# Editing a minibinder against the fimbrin calponin-homology domain

The target is a calponin-homology (CH) domain of fimbrin from Schizosaccharomyces pombe: EEERREFIKHINSVLAGDPDVGSRVPINTETFEFFDQCKDGLILSKLINDSVPDTIDERVLNKQRNNKPLDNFKCIENNNVVINSAKAMGGISITNIGAGDILEGREHLILGLVWQIIRRGL

The starting design is a 69-residue minibinder: DEERELFILGKLMMEAFRLALRKGGESYKKEFRDFIEAMEPTIKEYGFKDDGELFQWYLKNKEELKKFQ

Folding the sequences together gives this model.
Amino acid sequence: EEERREFIKHINSVLAGDPDVGSRVPINTETFEFFDQCKDGLILSKLINDSVPDTIDERVLNKQRNNKPLDNFKCIENNNVVINSAKAMGGISITNIGAGDILEGREHLILGLVWQIIRRGL
Amino acid sequence: DEERELFILGKLMMEAFRLALRKGGESYKKEFRDFIEAMEPTIKEYGFKDDGELFQWYLKNKEELKKFQ
């Protein structure tokens, strides 16, 4: 609970004004919508690049058009990029989380990943 | 006991992390990094691979373990 709020506050601060996800920020800190927002992989991809610049080539990401939600296949593609890039960025030990877990909104697994991504940038 | 020690360690980890995020500045980030580095042997002694694995355990178990406050 407290951890979720802290991570959302940080994410809102660093992603404000982002050309791809900035309209979705600030994410509500008092609800669980953050996990829904993570399902398409764009929030986490941007967070990775904030922590270690240029880790993900953002041109490979499937992005929303006309505010239409991405289908599950496109979400899985983005989240595979998230998982693979987090593994490659160094100093991160990805344990027991895959792209499907992000799509399913598995709260503790997503927060564990967020911890490692933000920690890497510290 | 062991669970109480792990709960306290997870709490201390999260507090150090919060300070690094909220206060900013290199000194708070360095304090966080130094804390994690100093705790790494203890974390591994308890059987966790790293601080990330301990943090996931802490998240999963913290509500039940708050009785150790």

The site brings together two helical stretches of the target. One supplies Glu3, Glu6, Phe7 and His10. The other supplies His108, Trp115, Ile118 and Arg119, with Leu122 just beyond it. The binder faces them with three helices and a loop.

Every structure and outcome here is computed, and none is measured. Each round edits the incumbent, meaning the best binder design so far, and is judged against it.

## Round 1: p.Arg18Lys

What's the binding outcome of p.Arg18Lys?

Prediction: No meaningful shift.

In binder helix 1, lysine keeps arginine's contact with target Glu6 and adds a salt bridge to target Glu2. Binder Glu15 also ends up near that glutamate, so repulsion may offset the new attraction. The incumbent stays.

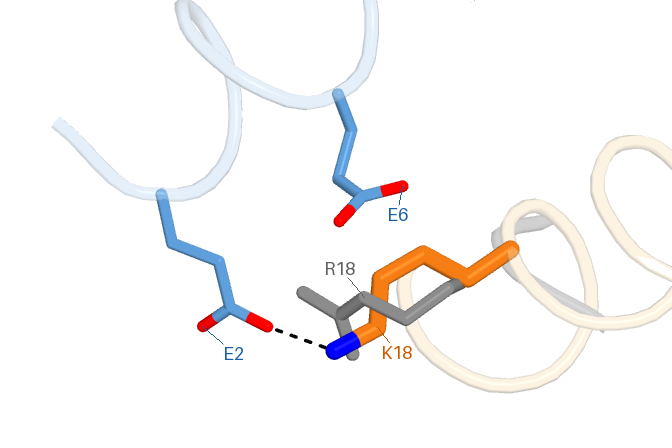
The p.Arg18Lys edit, with the old side chain in gray, the new one in orange, and target Glu2 and Glu6 in blue. Each close-up shows one of several predicted models, with close polar atoms joined by dashes; only those that persist from model to model count as bonds in the text.

## Round 2: p.Phe17Lys

If we make p.Phe17Lys, do we lose affinity?

Prediction: Yes, affinity falls sharply.

Phe17, in binder helix 1, lies against target Phe7, Trp115, Ile118 and Leu122. With lysine, no reliable bound arrangement emerges. Burying a charge among these nonpolar groups is probably too costly, and the edit is dropped.

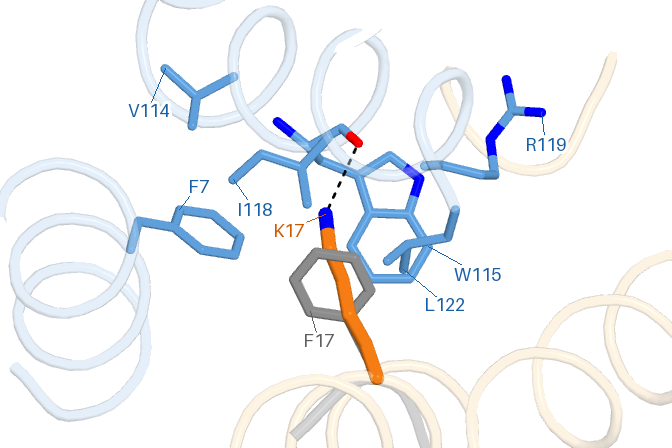
The p.Phe17Lys edit among target Phe7, Trp115, Ile118 and Leu122.

## Round 3: p.Phe17Met

If p.Phe17Met were made, would binding to the target suffer?

Prediction: No, binding would actually improve.

Methionine keeps the ring's partners and also reaches target Arg119. Elsewhere, binder Met14 meets target Phe7, binder Leu21 meets target Ile118, and binder Tyr58 hydrogen-bonds to target Glu3, while binder Phe55 leaves target Gly112. A flexible nonpolar chain may let the surfaces settle together better than a rigid ring does. This design becomes the incumbent.

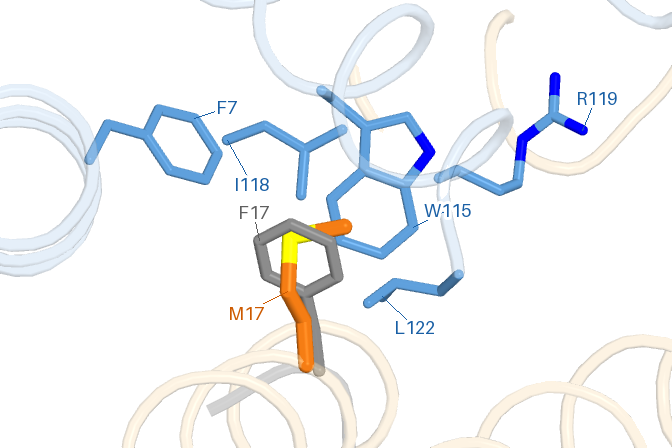
The p.Phe17Met edit with target Phe7, Trp115, Ile118, Arg119 and Leu122.

## Round 4: p.Phe32Tyr

What's the binding outcome of p.Phe32Tyr?

Prediction: A reduction.

Either ring, projecting from binder helix 2, rests on target Trp115, Arg119 and Leu122, and binder Met14 gains contact with that tryptophan. These contacts do not explain the loss, though the added hydroxyl may give up water without finding a partner. Phe32 stays.

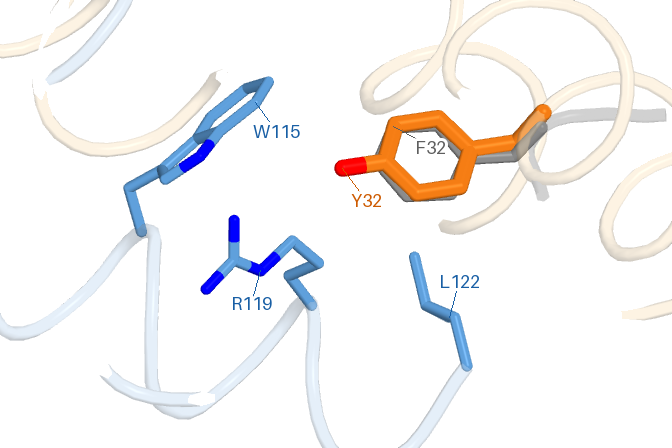
The p.Phe32Tyr edit beside target Trp115, Arg119 and Leu122.

## Round 5: p.Asp51Ile and p.Gln56Ser

If we make p.Asp51Ile and p.Gln56Ser together, do we lose affinity?

Prediction: Yes, affinity falls.

Both sit in binder helix 3. Asp51 hydrogen-bonds to target Trp115 and forms a salt bridge with target Arg119; isoleucine touches both but can make neither bond. Binder Gln56 bonds to the backbone of target His108 and leans on Leu109, whereas the shorter serine only grazes target Gly112 and Gln116.

Binder Ile36 gains contact with target Trp115, but binder Met17 and Phe55 lose target Phe7, and Phe55 also loses target Glu3. The missing polar bonds are a plausible cause, although neither edit can be blamed alone. Both are discarded.

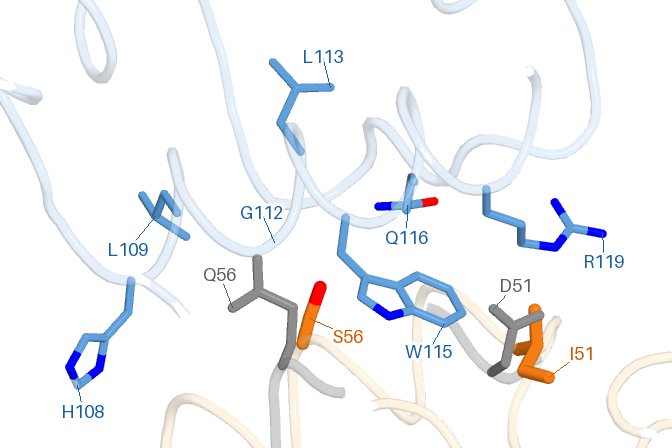
The p.Asp51Ile and p.Gln56Ser edits with target His108, Leu109, Gly112, Trp115, Gln116 and Arg119.

## Round 6: p.Arg18Lys

If p.Arg18Lys were made now that the binder carries Met17, would binding suffer?

Prediction: No, it would hold steady.

Lysine again touches target Glu6 and pairs with target Glu2, while binder Met17 slips off target Leu122. In both backgrounds the extra salt bridge brings no clear benefit, perhaps because water competes for those charges. Arg18 stays.

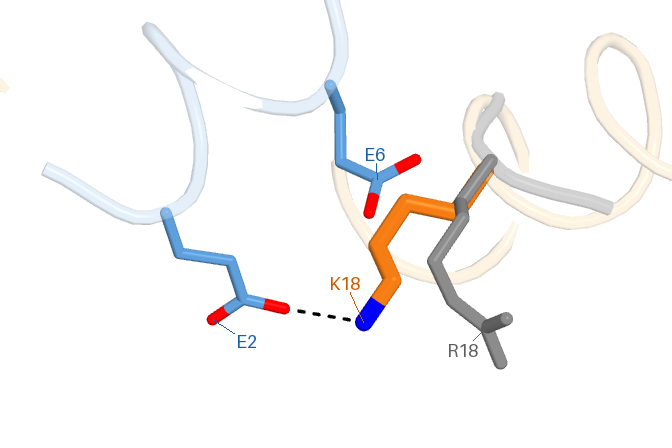
The p.Arg18Lys edit near target Glu2 and Glu6.

## Round 7: p.Phe55Leu

What does p.Phe55Leu do to binding?

Prediction: It reduces it.

From binder helix 3, Phe55 spans target Glu3, Phe7 and Trp115, but leucine reaches only the tryptophan. Binder Met14 loses target Glu6, and binder Leu59 loses target His108. New contacts from binder Met14 and Ile36 to target Trp115, and a hydrogen bond from binder Lys49 to target Ser93, apparently cannot replace the broad aromatic face. Phe55 stays.

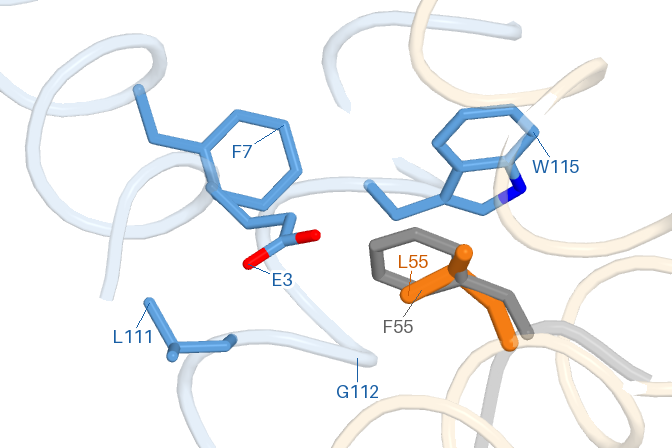
The p.Phe55Leu edit facing target Glu3, Phe7 and Trp115.

## Round 8: p.Met17Gln

If we make p.Met17Gln, do we lose affinity?

Prediction: Yes, affinity drops.

Glutamine still meets target Trp115, Ile118 and Leu122, but loses Phe7 and Arg119. Binder Phe55 also leaves target Glu3, although binder Leu21 gains target Leu122 and binder Gln56 bonds to the backbone of target Thr95. Glutamine resembles methionine in size and flexibility, so its polar amide is the likely mismatch. Met17 stays.

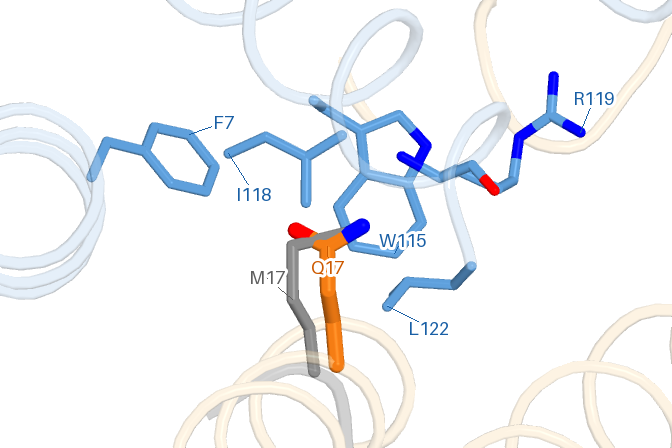
The p.Met17Gln edit among target Phe7, Trp115, Ile118, Arg119 and Leu122.

## Round 9: p.Lys62Arg

If p.Lys62Arg were made, would binding suffer?

Prediction: No, binding would improve.

At this position in binder helix 3, both residues lie against target Glu3 and form a salt bridge with it, so the contacts alone do not explain the gain. Arginine's flat guanidinium group may offer the carboxylate better hydrogen-bond geometry. Arg62 joins the incumbent.

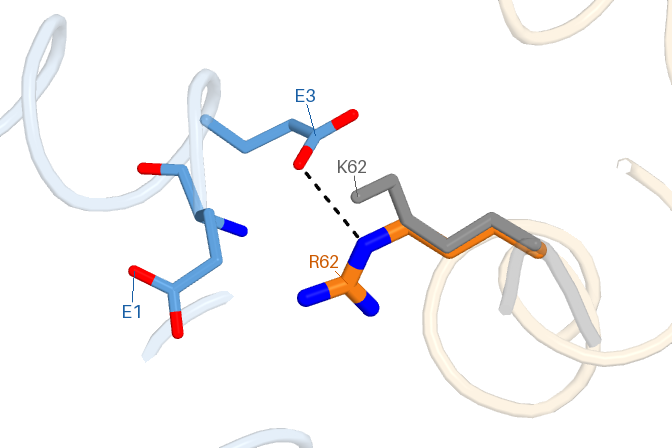
The p.Lys62Arg edit near target Glu1 and Glu3.

## Round 10: p.Gly52Ala

What's the binding outcome of p.Gly52Ala?

Prediction: No meaningful shift.

Gly52, in binder helix 3, only brushes target Trp115 and Gln116. Alanine sets a methyl group against that glutamine. There seems to be room for it, but little to gain, and the incumbent keeps glycine.

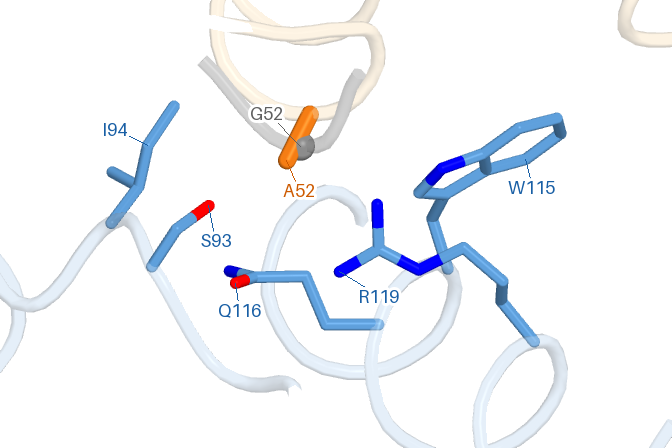
The p.Gly52Ala edit with target Ser93, Trp115, Gln116 and Arg119.

## Round 11: p.Phe55Pro

If we make p.Phe55Pro, do we lose affinity?

Prediction: Yes, affinity falls steeply.

The edit removes the ring that covers target Phe7 and Trp115, and the variant cannot be placed on the target with confidence. Proline also lacks the backbone amide hydrogen that helical bonding uses, so it may distort binder helix 3. The edit is dropped.

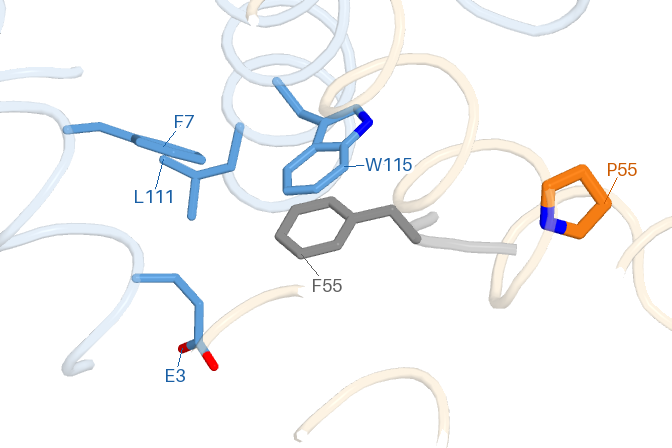
The p.Phe55Pro variant laid onto the earlier design's pose, with target Glu3, Phe7, Leu111 and Trp115.

## Round 12: p.Met17Tyr

If p.Met17Tyr were made, would binding suffer?

Prediction: Yes, binding would suffer greatly.

Tyrosine contacts target Phe7, Trp115, Ile118 and Leu122, and hydrogen-bonds to the target backbone at Trp115 and Arg119. However, binder Met14 loses target Phe7 and binder Leu21 loses target Ile118, contacts that arrived with methionine. A rigid ring may hold these neighbours away, and burying the hydroxyl may cost more than its bonds repay. Met17 stays.

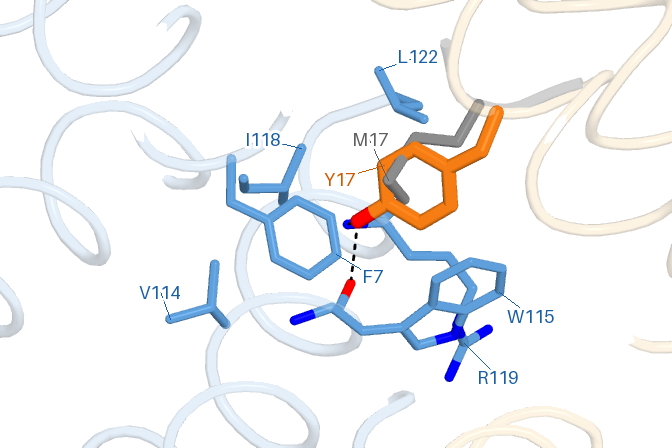
The p.Met17Tyr edit with target Phe7, Trp115, Ile118, Arg119 and Leu122.

## Round 13: p.Leu21Ile and p.Lys60Glu

What's the binding outcome of combining p.Leu21Ile and p.Lys60Glu?

Prediction: An improvement.

In binder helix 1, Ile21 keeps leucine's contact with target His10 and trades target Ile118 for Leu122. In binder helix 3, Lys60 has no lasting partner on the target, whereas Glu60 rests against target His108. The altered branching, the new histidine contact or both could help, but their effects are not separated. Both edits enter the incumbent.

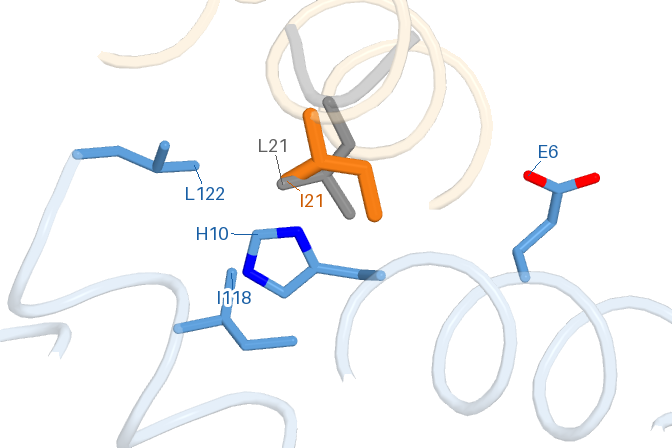
The p.Leu21Ile edit beside target His10, Ile118 and Leu122.

## Round 14: p.Met14Phe

If we make p.Met14Phe, do we lose affinity?

Prediction: Yes, affinity falls.

Met14, in binder helix 1, lies across target Glu3, Glu6 and Phe7. Phenylalanine exchanges target Phe7 for Glu2, leaving a nonpolar ring among acidic residues, probably a poorer match. Binder Phe55 also loses target Glu3. Binder Arg18 gains a salt bridge and binder Arg22 gains packing, both with target Glu6, but these do not appear to compensate. Met14 stays.

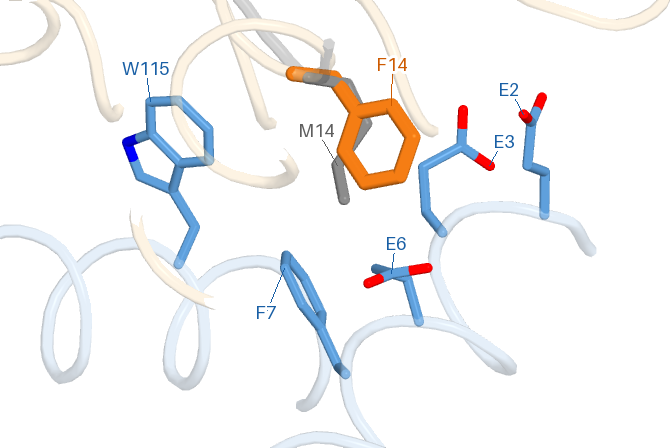
The p.Met14Phe edit facing target Glu2, Glu3, Glu6 and Phe7.

## Round 15: p.Arg33Phe

If p.Arg33Phe were made, would binding suffer?

Prediction: Yes, it would weaken.

Arg33, in binder helix 2, touches target Leu122 and hydrogen-bonds to its backbone. Phenylalanine lies against target Arg119 and Leu122 but cannot donate that bond, and binder Met17 loses target Phe7. The polar link seems worth more here than added nonpolar surface. Arg33 stays.

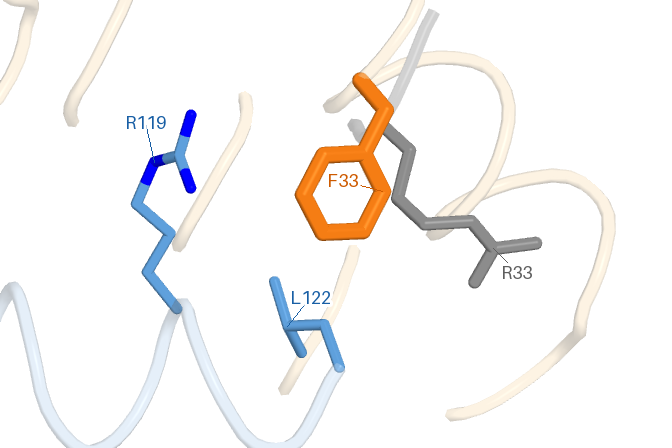
The p.Arg33Phe edit near target Arg119 and Leu122.

## Round 16: p.Lys49Met

What does p.Lys49Met do to binding?

Prediction: It makes little difference.

Lys49, in a binder loop, only skims target Ser93, while methionine settles against target Ser93 and Thr95. These small polar residues probably offer little hydrophobic reward. The edit is not carried forward.

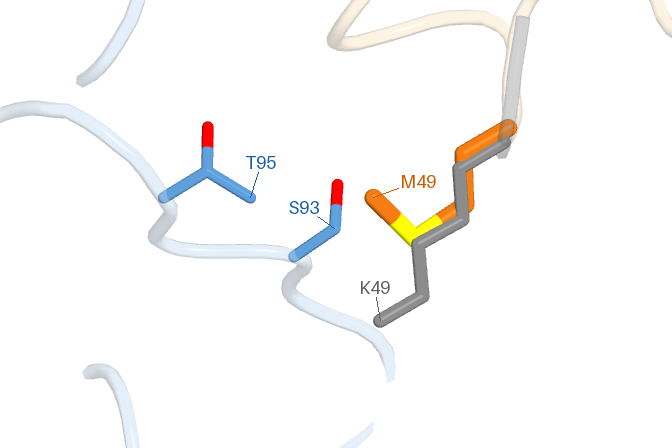
The p.Lys49Met edit beside target Ser93 and Thr95.

## Round 17: p.Arg62Asn

If we make p.Arg62Asn, do we lose affinity?

Prediction: Yes, by a large margin.

Asparagine is short and neutral, so it loses arginine's salt bridge and scarcely reaches target Glu3. Together with the comparison to lysine, this suggests that the position needs a positive charge on a long side chain. Arg62 stays.

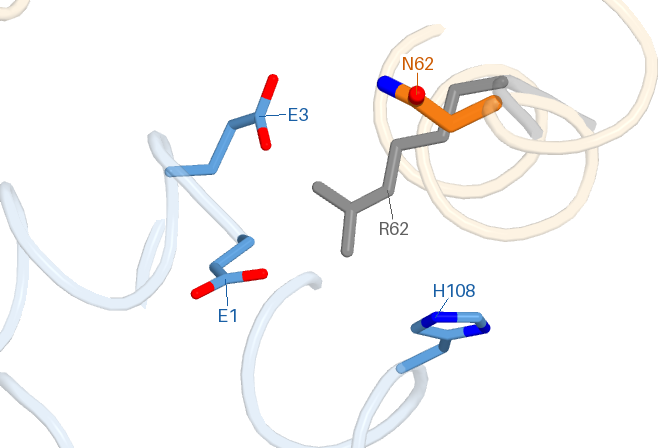
The p.Arg62Asn edit with target Glu1, Glu3 and His108.

## Round 18: p.Ala20Tyr

If p.Ala20Tyr were made, would binding suffer?

Prediction: Yes, binding would suffer.

At this spot in binder helix 1, both residues touch target Leu122. With tyrosine, binder Ile21 gains target Glu6 and Phe7, but binder Met17 loses target Phe7 and Arg119, and binder Tyr58 loses its hydrogen bond to target Glu3. The extra bulk may shift how the binder sits. Ala20 stays.

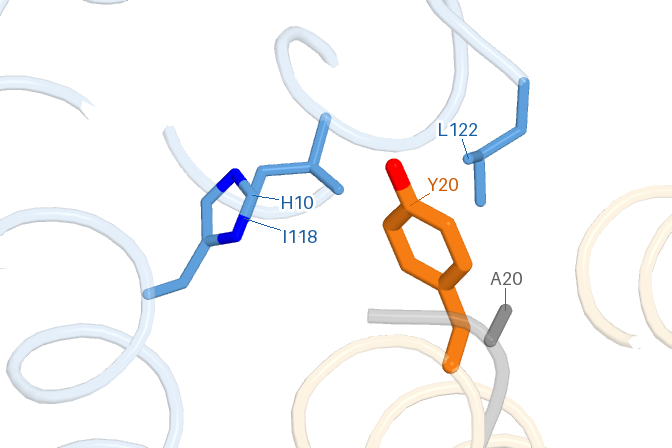
The p.Ala20Tyr edit near target His10, Ile118 and Leu122.

## The design with p.Phe17Met, p.Leu21Ile, p.Lys60Glu and p.Lys62Arg

The best design overall has a confidently modelled interface and is predicted to bind far better than the start: DEERELFILGKLMMEAMRLAIRKGGESYKKEFRDFIEAMEPTIKEYGFKDDGELFQWYLENREELKKFQ

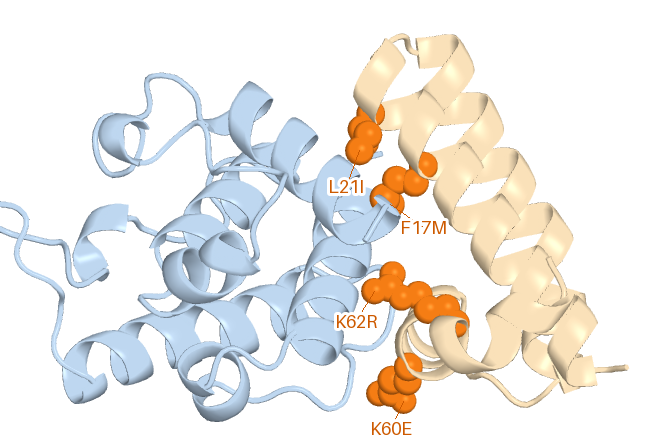
The whole final complex, with the target in pale blue, the binder in pale orange and the side chains that differ from the start as orange spheres.

## What this target wants from a binder

The predictions favor well-fitted nonpolar side chains over target Phe7, Trp115, Ile118 and Leu122. Of those tried on the binder, flexible methionine does best at positions 14 and 17, phenylalanine at 32 and 55, and small alanine at 20.

Around that core, they favor polar links: binder Arg62 to target Glu3, and binder Arg33 to the backbone of target Leu122. They also favor keeping binder Asp51 and Gln56 and adopting Ile21 and Glu60, though each pair is judged only as a unit. Binder positions 18, 49 and 52 tolerate the edits tried, but their added contacts bring no clear predicted gain.

The predictions weigh most heavily against lysine or tyrosine at binder position 17, proline at 55 and a short neutral residue at 62. They also discourage a polar amide at 17, a hydroxyl on the ring at 32, a smaller side chain at 55, and aromatic replacements at 14, 20 and 33.